The binder in this story covers a patch of short strands and neighbouring loops on a Tox-REase-5 domain-containing protein from Neisseria weixii. The patch mixes aromatic and aliphatic side chains with polar groups and exposed backbone. The binder is a 112-residue nanobody, numbered straight along its sequence rather than by an antibody scheme. All structures and binding effects here are inferred by computation, not observed in experiments.

The target: MSVADSSRDSIVPALVYNNPDSNGNHFVKFDGYEILPDGTVQLIDSKTQLPLWSETTQRSTALNLERVANAVKQNPNFKVMYEFPDETSRNDAFEFIRDSGFAKQIQTRVRE

The starting nanobody: EVQLVESGGGLVQAGGSLRLSCVASGIDIGGYPMAWYRQPPGNERDWVATIIGDDTHYADSVKGRFTVSRDNAKNTLYLQMNSLEPEDTATYYCWDQFHRIWGQGTLVTVSS

In the starting model, the nanobody's framework meets a target turn: Y37 hydrogen-bonds to the backbone of target D38, and W47 lies against target I35, D38 and G39. CDR2 gathers around target Y33, while CDR3 reaches target M1, S2, N77 and F78. Each step mutates the working design, meaning the best one so far, and is judged against it.

Step 1 is I52→F, in CDR2, where the isoleucine rests against target Y33. Predicted binding is about the same. The ring keeps Y33 and reaches target A4 and P13, while binder P33 and T50 also gain contacts. A wider footprint brings no clear benefit, and I52 stays.

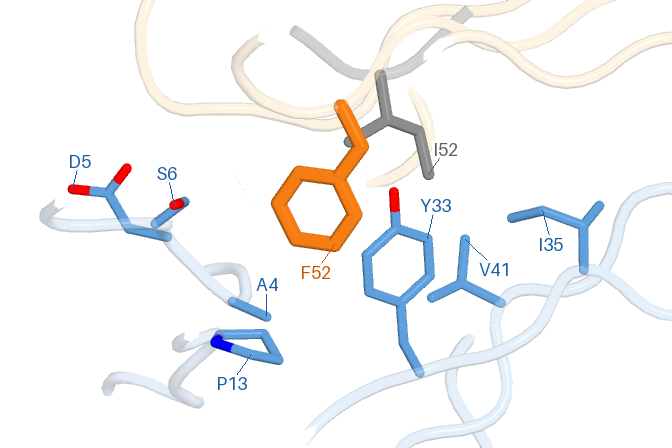
I52→F near target A4, P13 and Y33, with the old side chain in gray, the new one in orange and target residues in blue. Dashes in these pictures mark polar contacts in a single prediction; only those that persist from model to model count as bonds in the text.

Step 2, P33→R, changes a CDR1 proline that has no consistent contact with the target. The predicted effect is strongly negative, and the complex has no reliable model. A long, charged side chain may be hard to accommodate beside the largely nonpolar surface nearby.

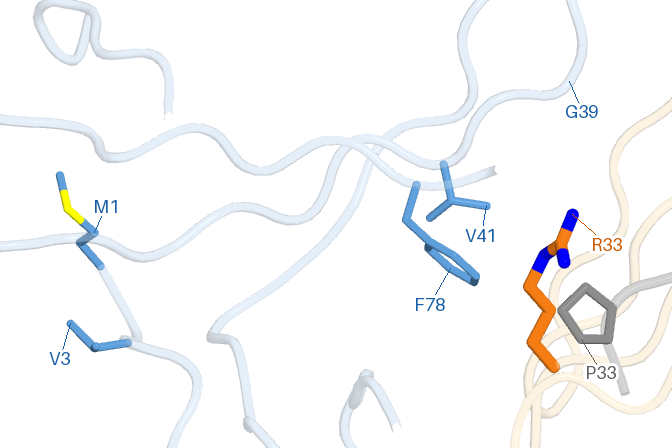
P33→R with target M1, V3, V41 and F78.

Step 3 tries T50→V at a CDR2 threonine that only grazes target I35. The variant is predicted to bind much more weakly, with no dependable placement on the target. Valine has nearly the same shape, so the lost hydroxyl may matter, but the contacts do not explain why.

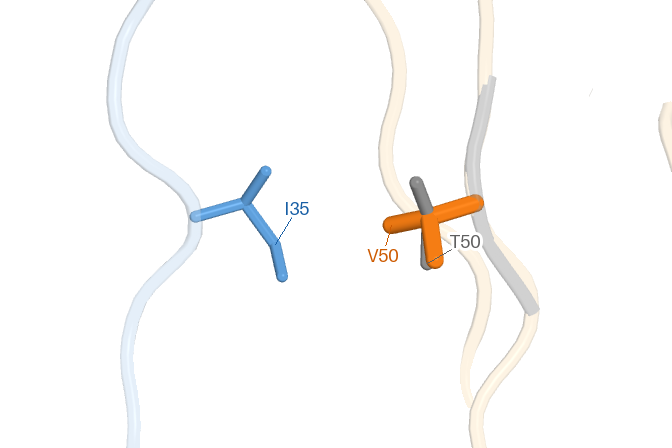
T50→V laid onto the earlier design's pose, beside target I35.

Step 4 moves to CDR3 with Q97→R. The glutamine leans on target F78 and hydrogen-bonds to target N77 twice, through its own backbone and from its side chain to the target's backbone. The variant is a far poorer predicted binder. Its position on the target is uncertain, so a poor fit for arginine's length and charge is only a guess.

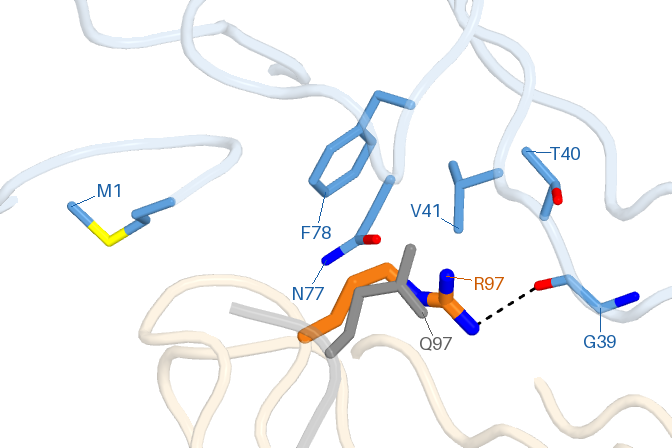
Q97→R with target V41, N77 and F78.

Step 5 is H57→Y. This CDR2 histidine hydrogen-bonds to target Y33 and sits against both Y33 and I35. The predicted effect is negative, and no trustworthy pose emerges. Tyrosine's polar group lies farther out than histidine's ring nitrogens, so it probably cannot make the same bond.

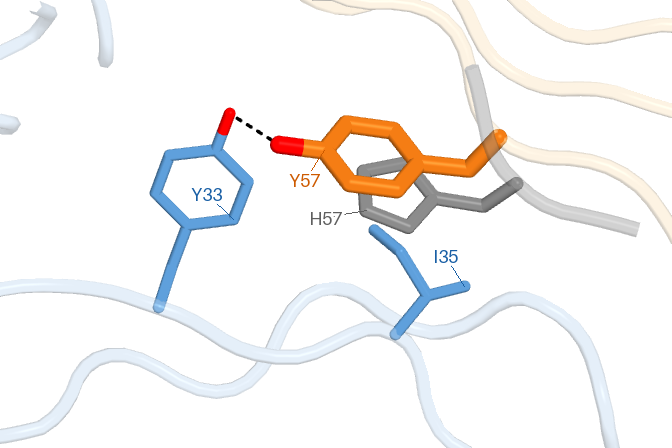
H57→Y beside target Y33 and I35.

Step 6, R100→N, replaces a CDR3 arginine that lies against target N77. This design is predicted to bind more tightly. The asparagine keeps that contact, while binder Q97 gains packing on target V41 and N77, and binder P33 on target F78. A shorter, neutral side chain may let the loops settle closer. R100→N enters the working design.

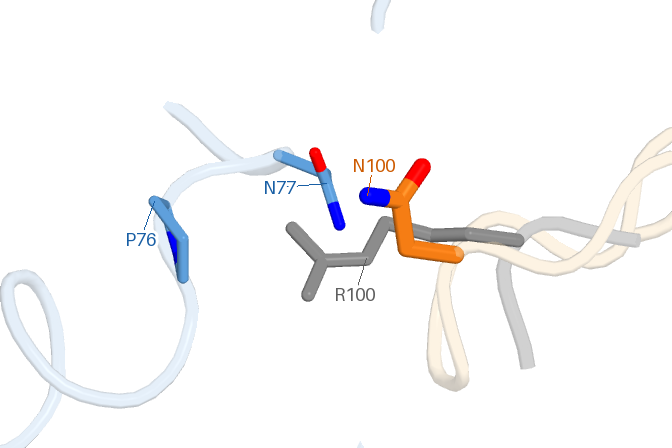
R100→N beside target P76 and N77.

Step 7 tests H57→F, at the histidine that bonds to target Y33 and touches I35. The result is a poorer predicted binder. Phenylalanine touches both residues but cannot form the hydrogen bond, and binder F98 loses contact with target F78. Ring packing alone seems insufficient at 57.

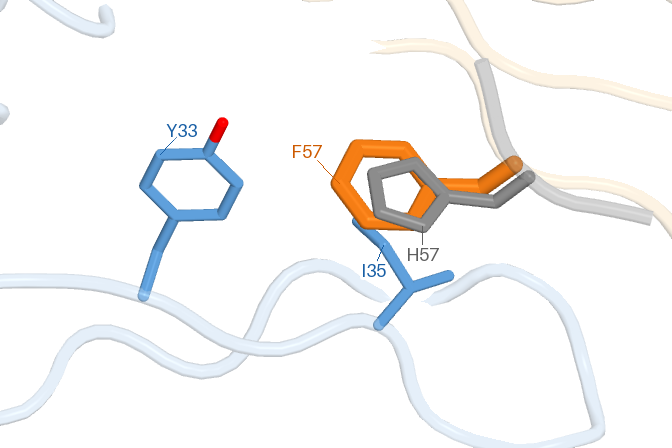
H57→F beside target Y33 and I35.

Step 8 is F98→M, in CDR3, where the phenylalanine now nestles against target V16 and F78. Predicted binding hardly moves. Methionine touches target S2 instead, which suggests that the ring's contacts are replaceable. The mutation is not kept.

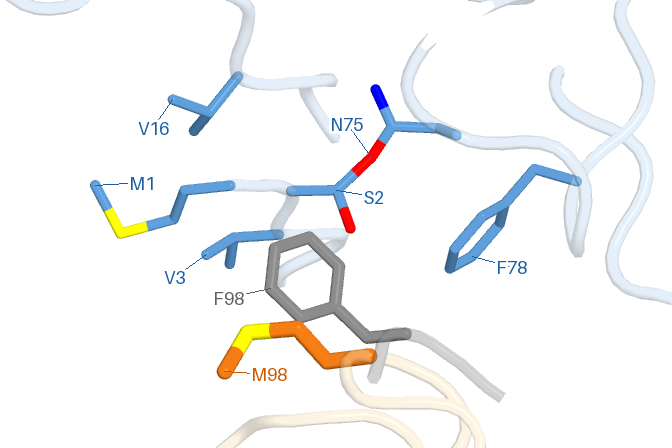
F98→M with target S2, V16 and F78.

Step 9, W95→R, changes a CDR3 tryptophan resting on target N77. The predicted effect is roughly neutral. Arginine only brushes N77, and binder Q97 gives up its side-chain bond to N77 and some packing for a bond to the backbone of target G39. The losses and the gain may cancel, and W95 stays.

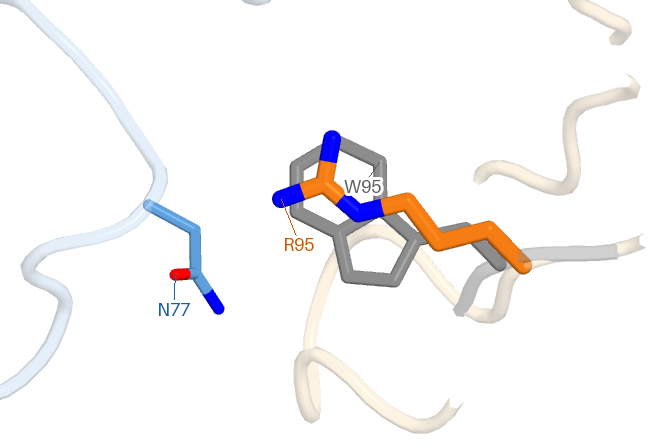
W95→R beside target N77.

Step 10 puts F98→L in place of the ring that touches target V16 and F78. The two designs are comparable predicted binders. Leucine contacts target M1 and F78, while binder W95 loses N77. Exchanging one greasy side chain for another seems only to shuffle contacts, so the working design is unchanged.

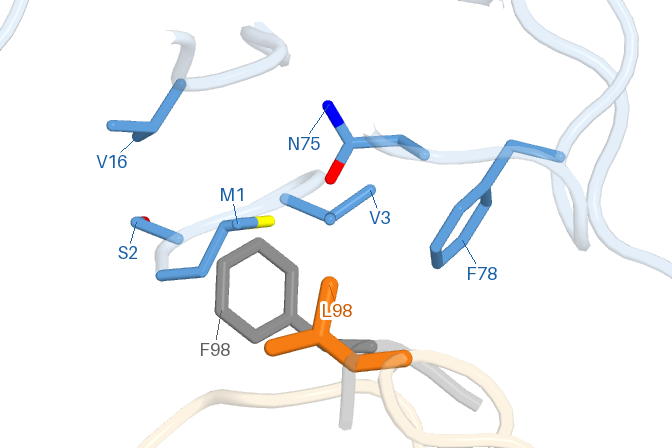
F98→L with target M1, V16 and F78.

Step 11, Q97→N, shortens the glutamine that touches target V41, N77 and F78 and bonds twice to N77. Predicted binding stays level. Asparagine retains only the bond through its own backbone and the F78 contact, and binder F98 loses F78. Glutamine's side-chain bond therefore looks dispensable, though Q97 remains in place.

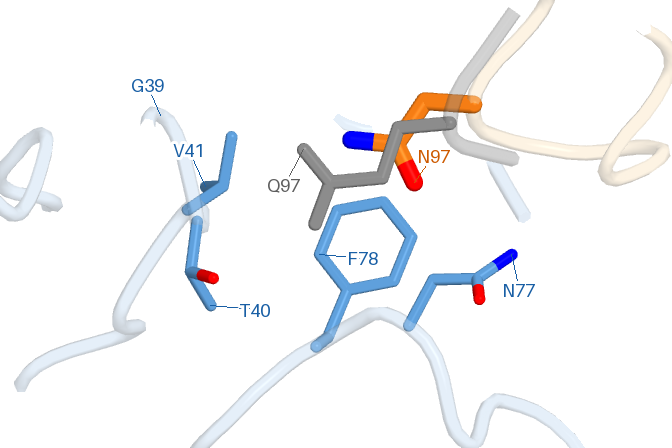
Q97→N with target V41, N77 and F78.

Step 12 applies Q97→R to the same glutamine and its N77 bonds, this time with N100 present. The variant is predicted to bind more weakly. Yet arginine bonds to the backbones of target G39 and N77 and touches T40, V41, N77 and F78. Those contacts do not explain the loss; the cost of confining a flexible, charged side chain may outweigh them.

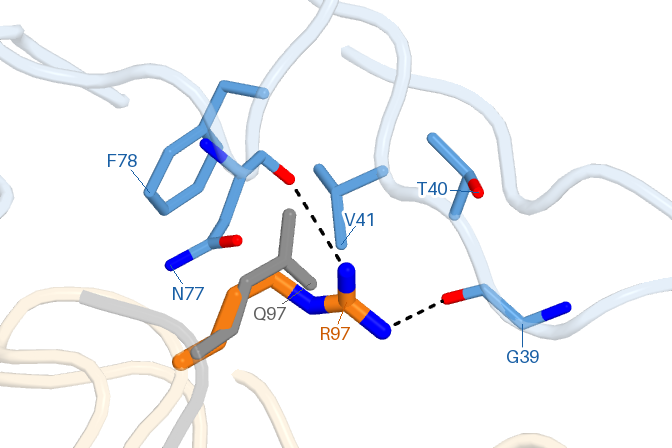
Q97→R with target G39, T40, V41, N77 and F78.

Step 13 is H57→I, exchanging the ring that meets target Y33 and I35 for an aliphatic group. The predicted effect is sharply negative, leaving no credible bound arrangement. Isoleucine offers neither a flat face nor a hydrogen-bonding group, and both may be needed.

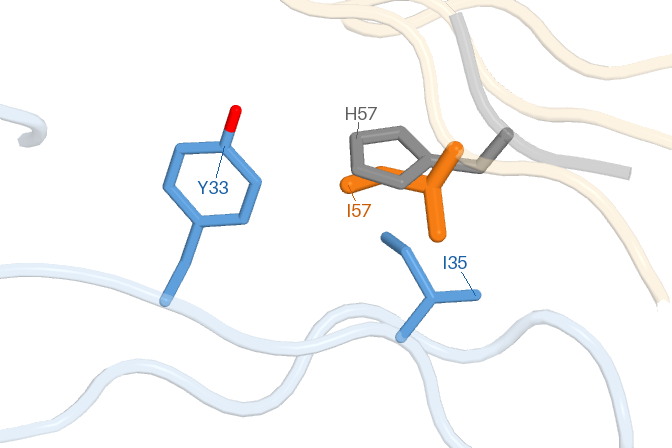
H57→I beside target Y33 and I35.

Step 14, H57→V, gives that partner of target Y33 and I35 a smaller branched side chain. It is a much poorer predicted binder, again without a settled pose. The likely reason is the same: valine reproduces neither histidine's shape nor its polarity.

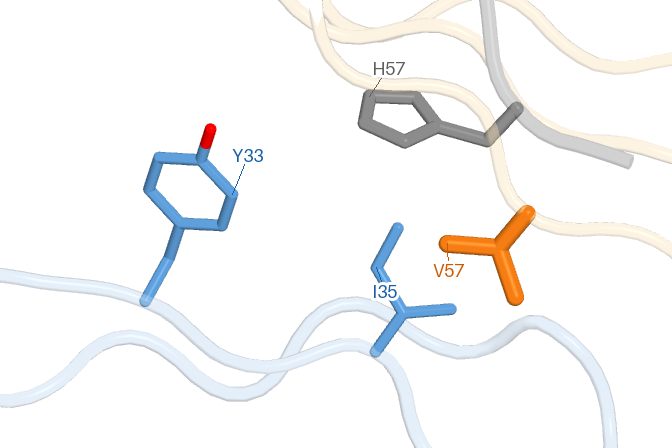
H57→V beside target Y33 and I35.

Step 15 tries F98→N, swapping the ring against target V16 and F78 for a small amide. The predicted effect is positive. Asparagine touches target M1 and hydrogen-bonds to its backbone, something phenylalanine, methionine and leucine side chains cannot do. That bond plausibly explains the gain, and F98→N joins the working design.

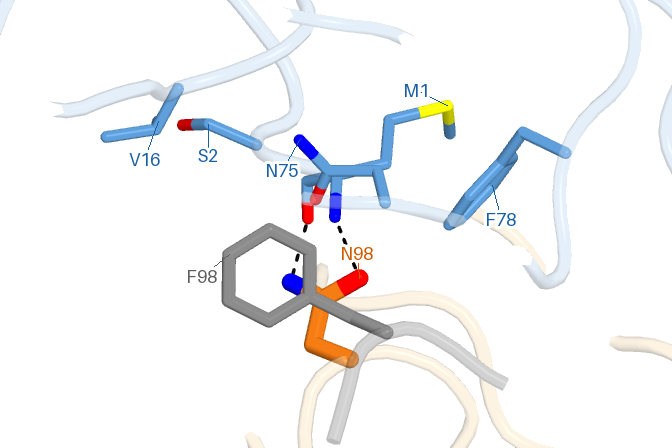
F98→N with target M1, V16 and F78.

Step 16 is Y32→D, at a CDR1 tyrosine touching target S2. Predicted binding is essentially unchanged. Aspartate makes no lasting contact, so the tyrosine's touch probably contributes little. Y32 is retained.

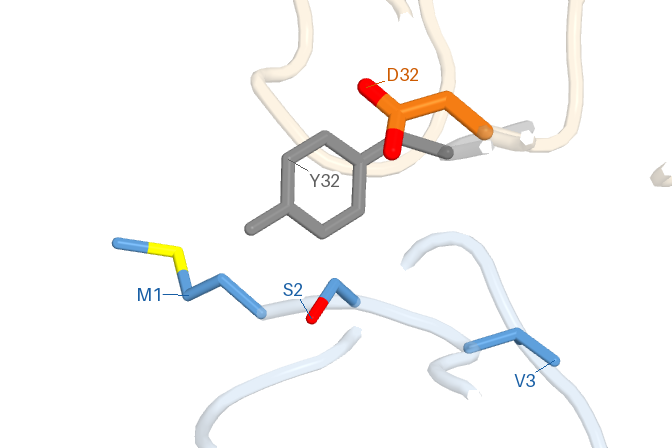
Y32→D near target M1, S2 and V3.

Step 17, Q97→P, replaces the glutamine that now touches target V41 and F78 and still bonds twice to N77. The variant is a better predicted binder. Proline keeps the F78 contact and the backbone bond to N77, which must use its carbonyl because proline has no backbone NH. Asparagine kept the same contacts without a gain, so proline may help by stiffening CDR3 in a suitable shape. Q97→P is carried forward.

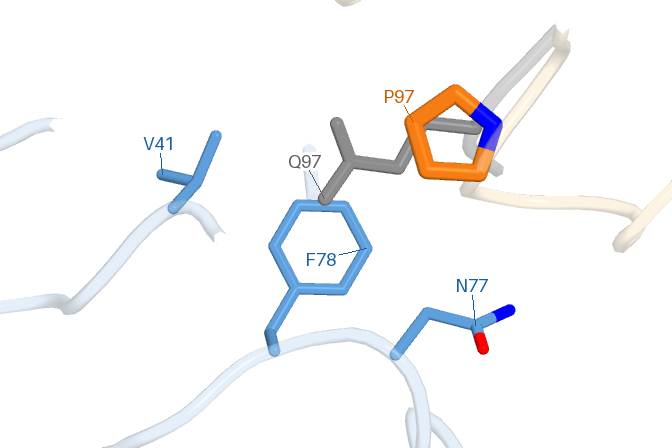
Q97→P with target V41, N77 and F78.

Step 18 is N98→Y. The asparagine bonds to the backbone of target M1 and touches M1 and F78. The variant is predicted to bind far more weakly. Tyrosine lies against target M1 and N75 but loses the bond, and binder N100 leaves N77. Binder P33 gains a contact with target S2 and binder D55 a bond to target Y33, apparently without compensating. The bulky ring may displace the loop, and N98 stays.

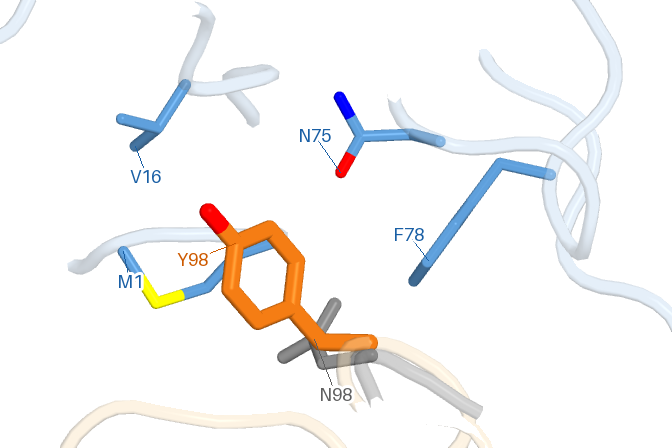
N98→Y with target M1, N75 and F78.

The best design overall carries Q97→P + F98→N + R100→N, all in CDR3. It is predicted to bind much more tightly than the starting nanobody, and its interface is modelled with confidence.

Its sequence: EVQLVESGGGLVQAGGSLRLSCVASGIDIGGYPMAWYRQPPGNERDWVATIIGDDTHYADSVKGRFTVSRDNAKNTLYLQMNSLEPEDTATYYCWDPNHNIWGQGTLVTVSS

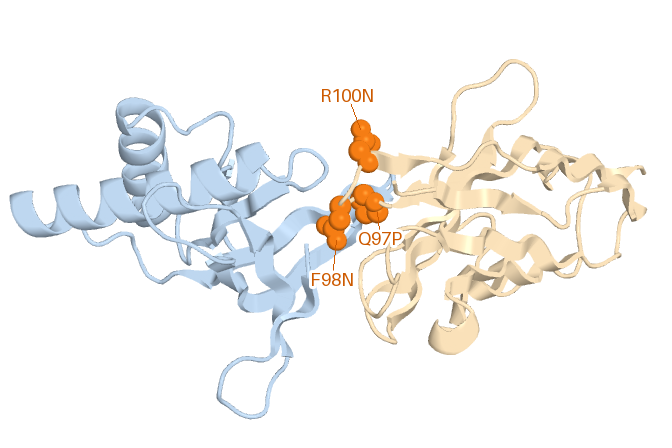
The whole final complex, with the target in pale blue, the binder in pale orange and the side chains that differ from the start as orange spheres.

For this target, the predictions favor histidine at binder position 57, where a compact polar ring can bond to target Y33 and pack on I35. Larger aromatics and branched aliphatics both weaken predicted binding there. Framework Y37 and W47 cover the target's D38 turn in both the starting and final models, although neither was varied.

In CDR3, the predictions favor compact, uncharged residues: proline at 97, against target F78 and bonded through its backbone to N77; asparagine at 98, bonded to the backbone of target M1; and asparagine at 100, against N77. Positions 32, 52 and 95 each tolerate the one alternative tried. The changes to avoid are arginine at 33 or 97, valine at 50 and tyrosine at 98. On this surface, the models prefer a few well-placed hydrogen bonds and a close-fitting loop to bigger side chains with more contacts.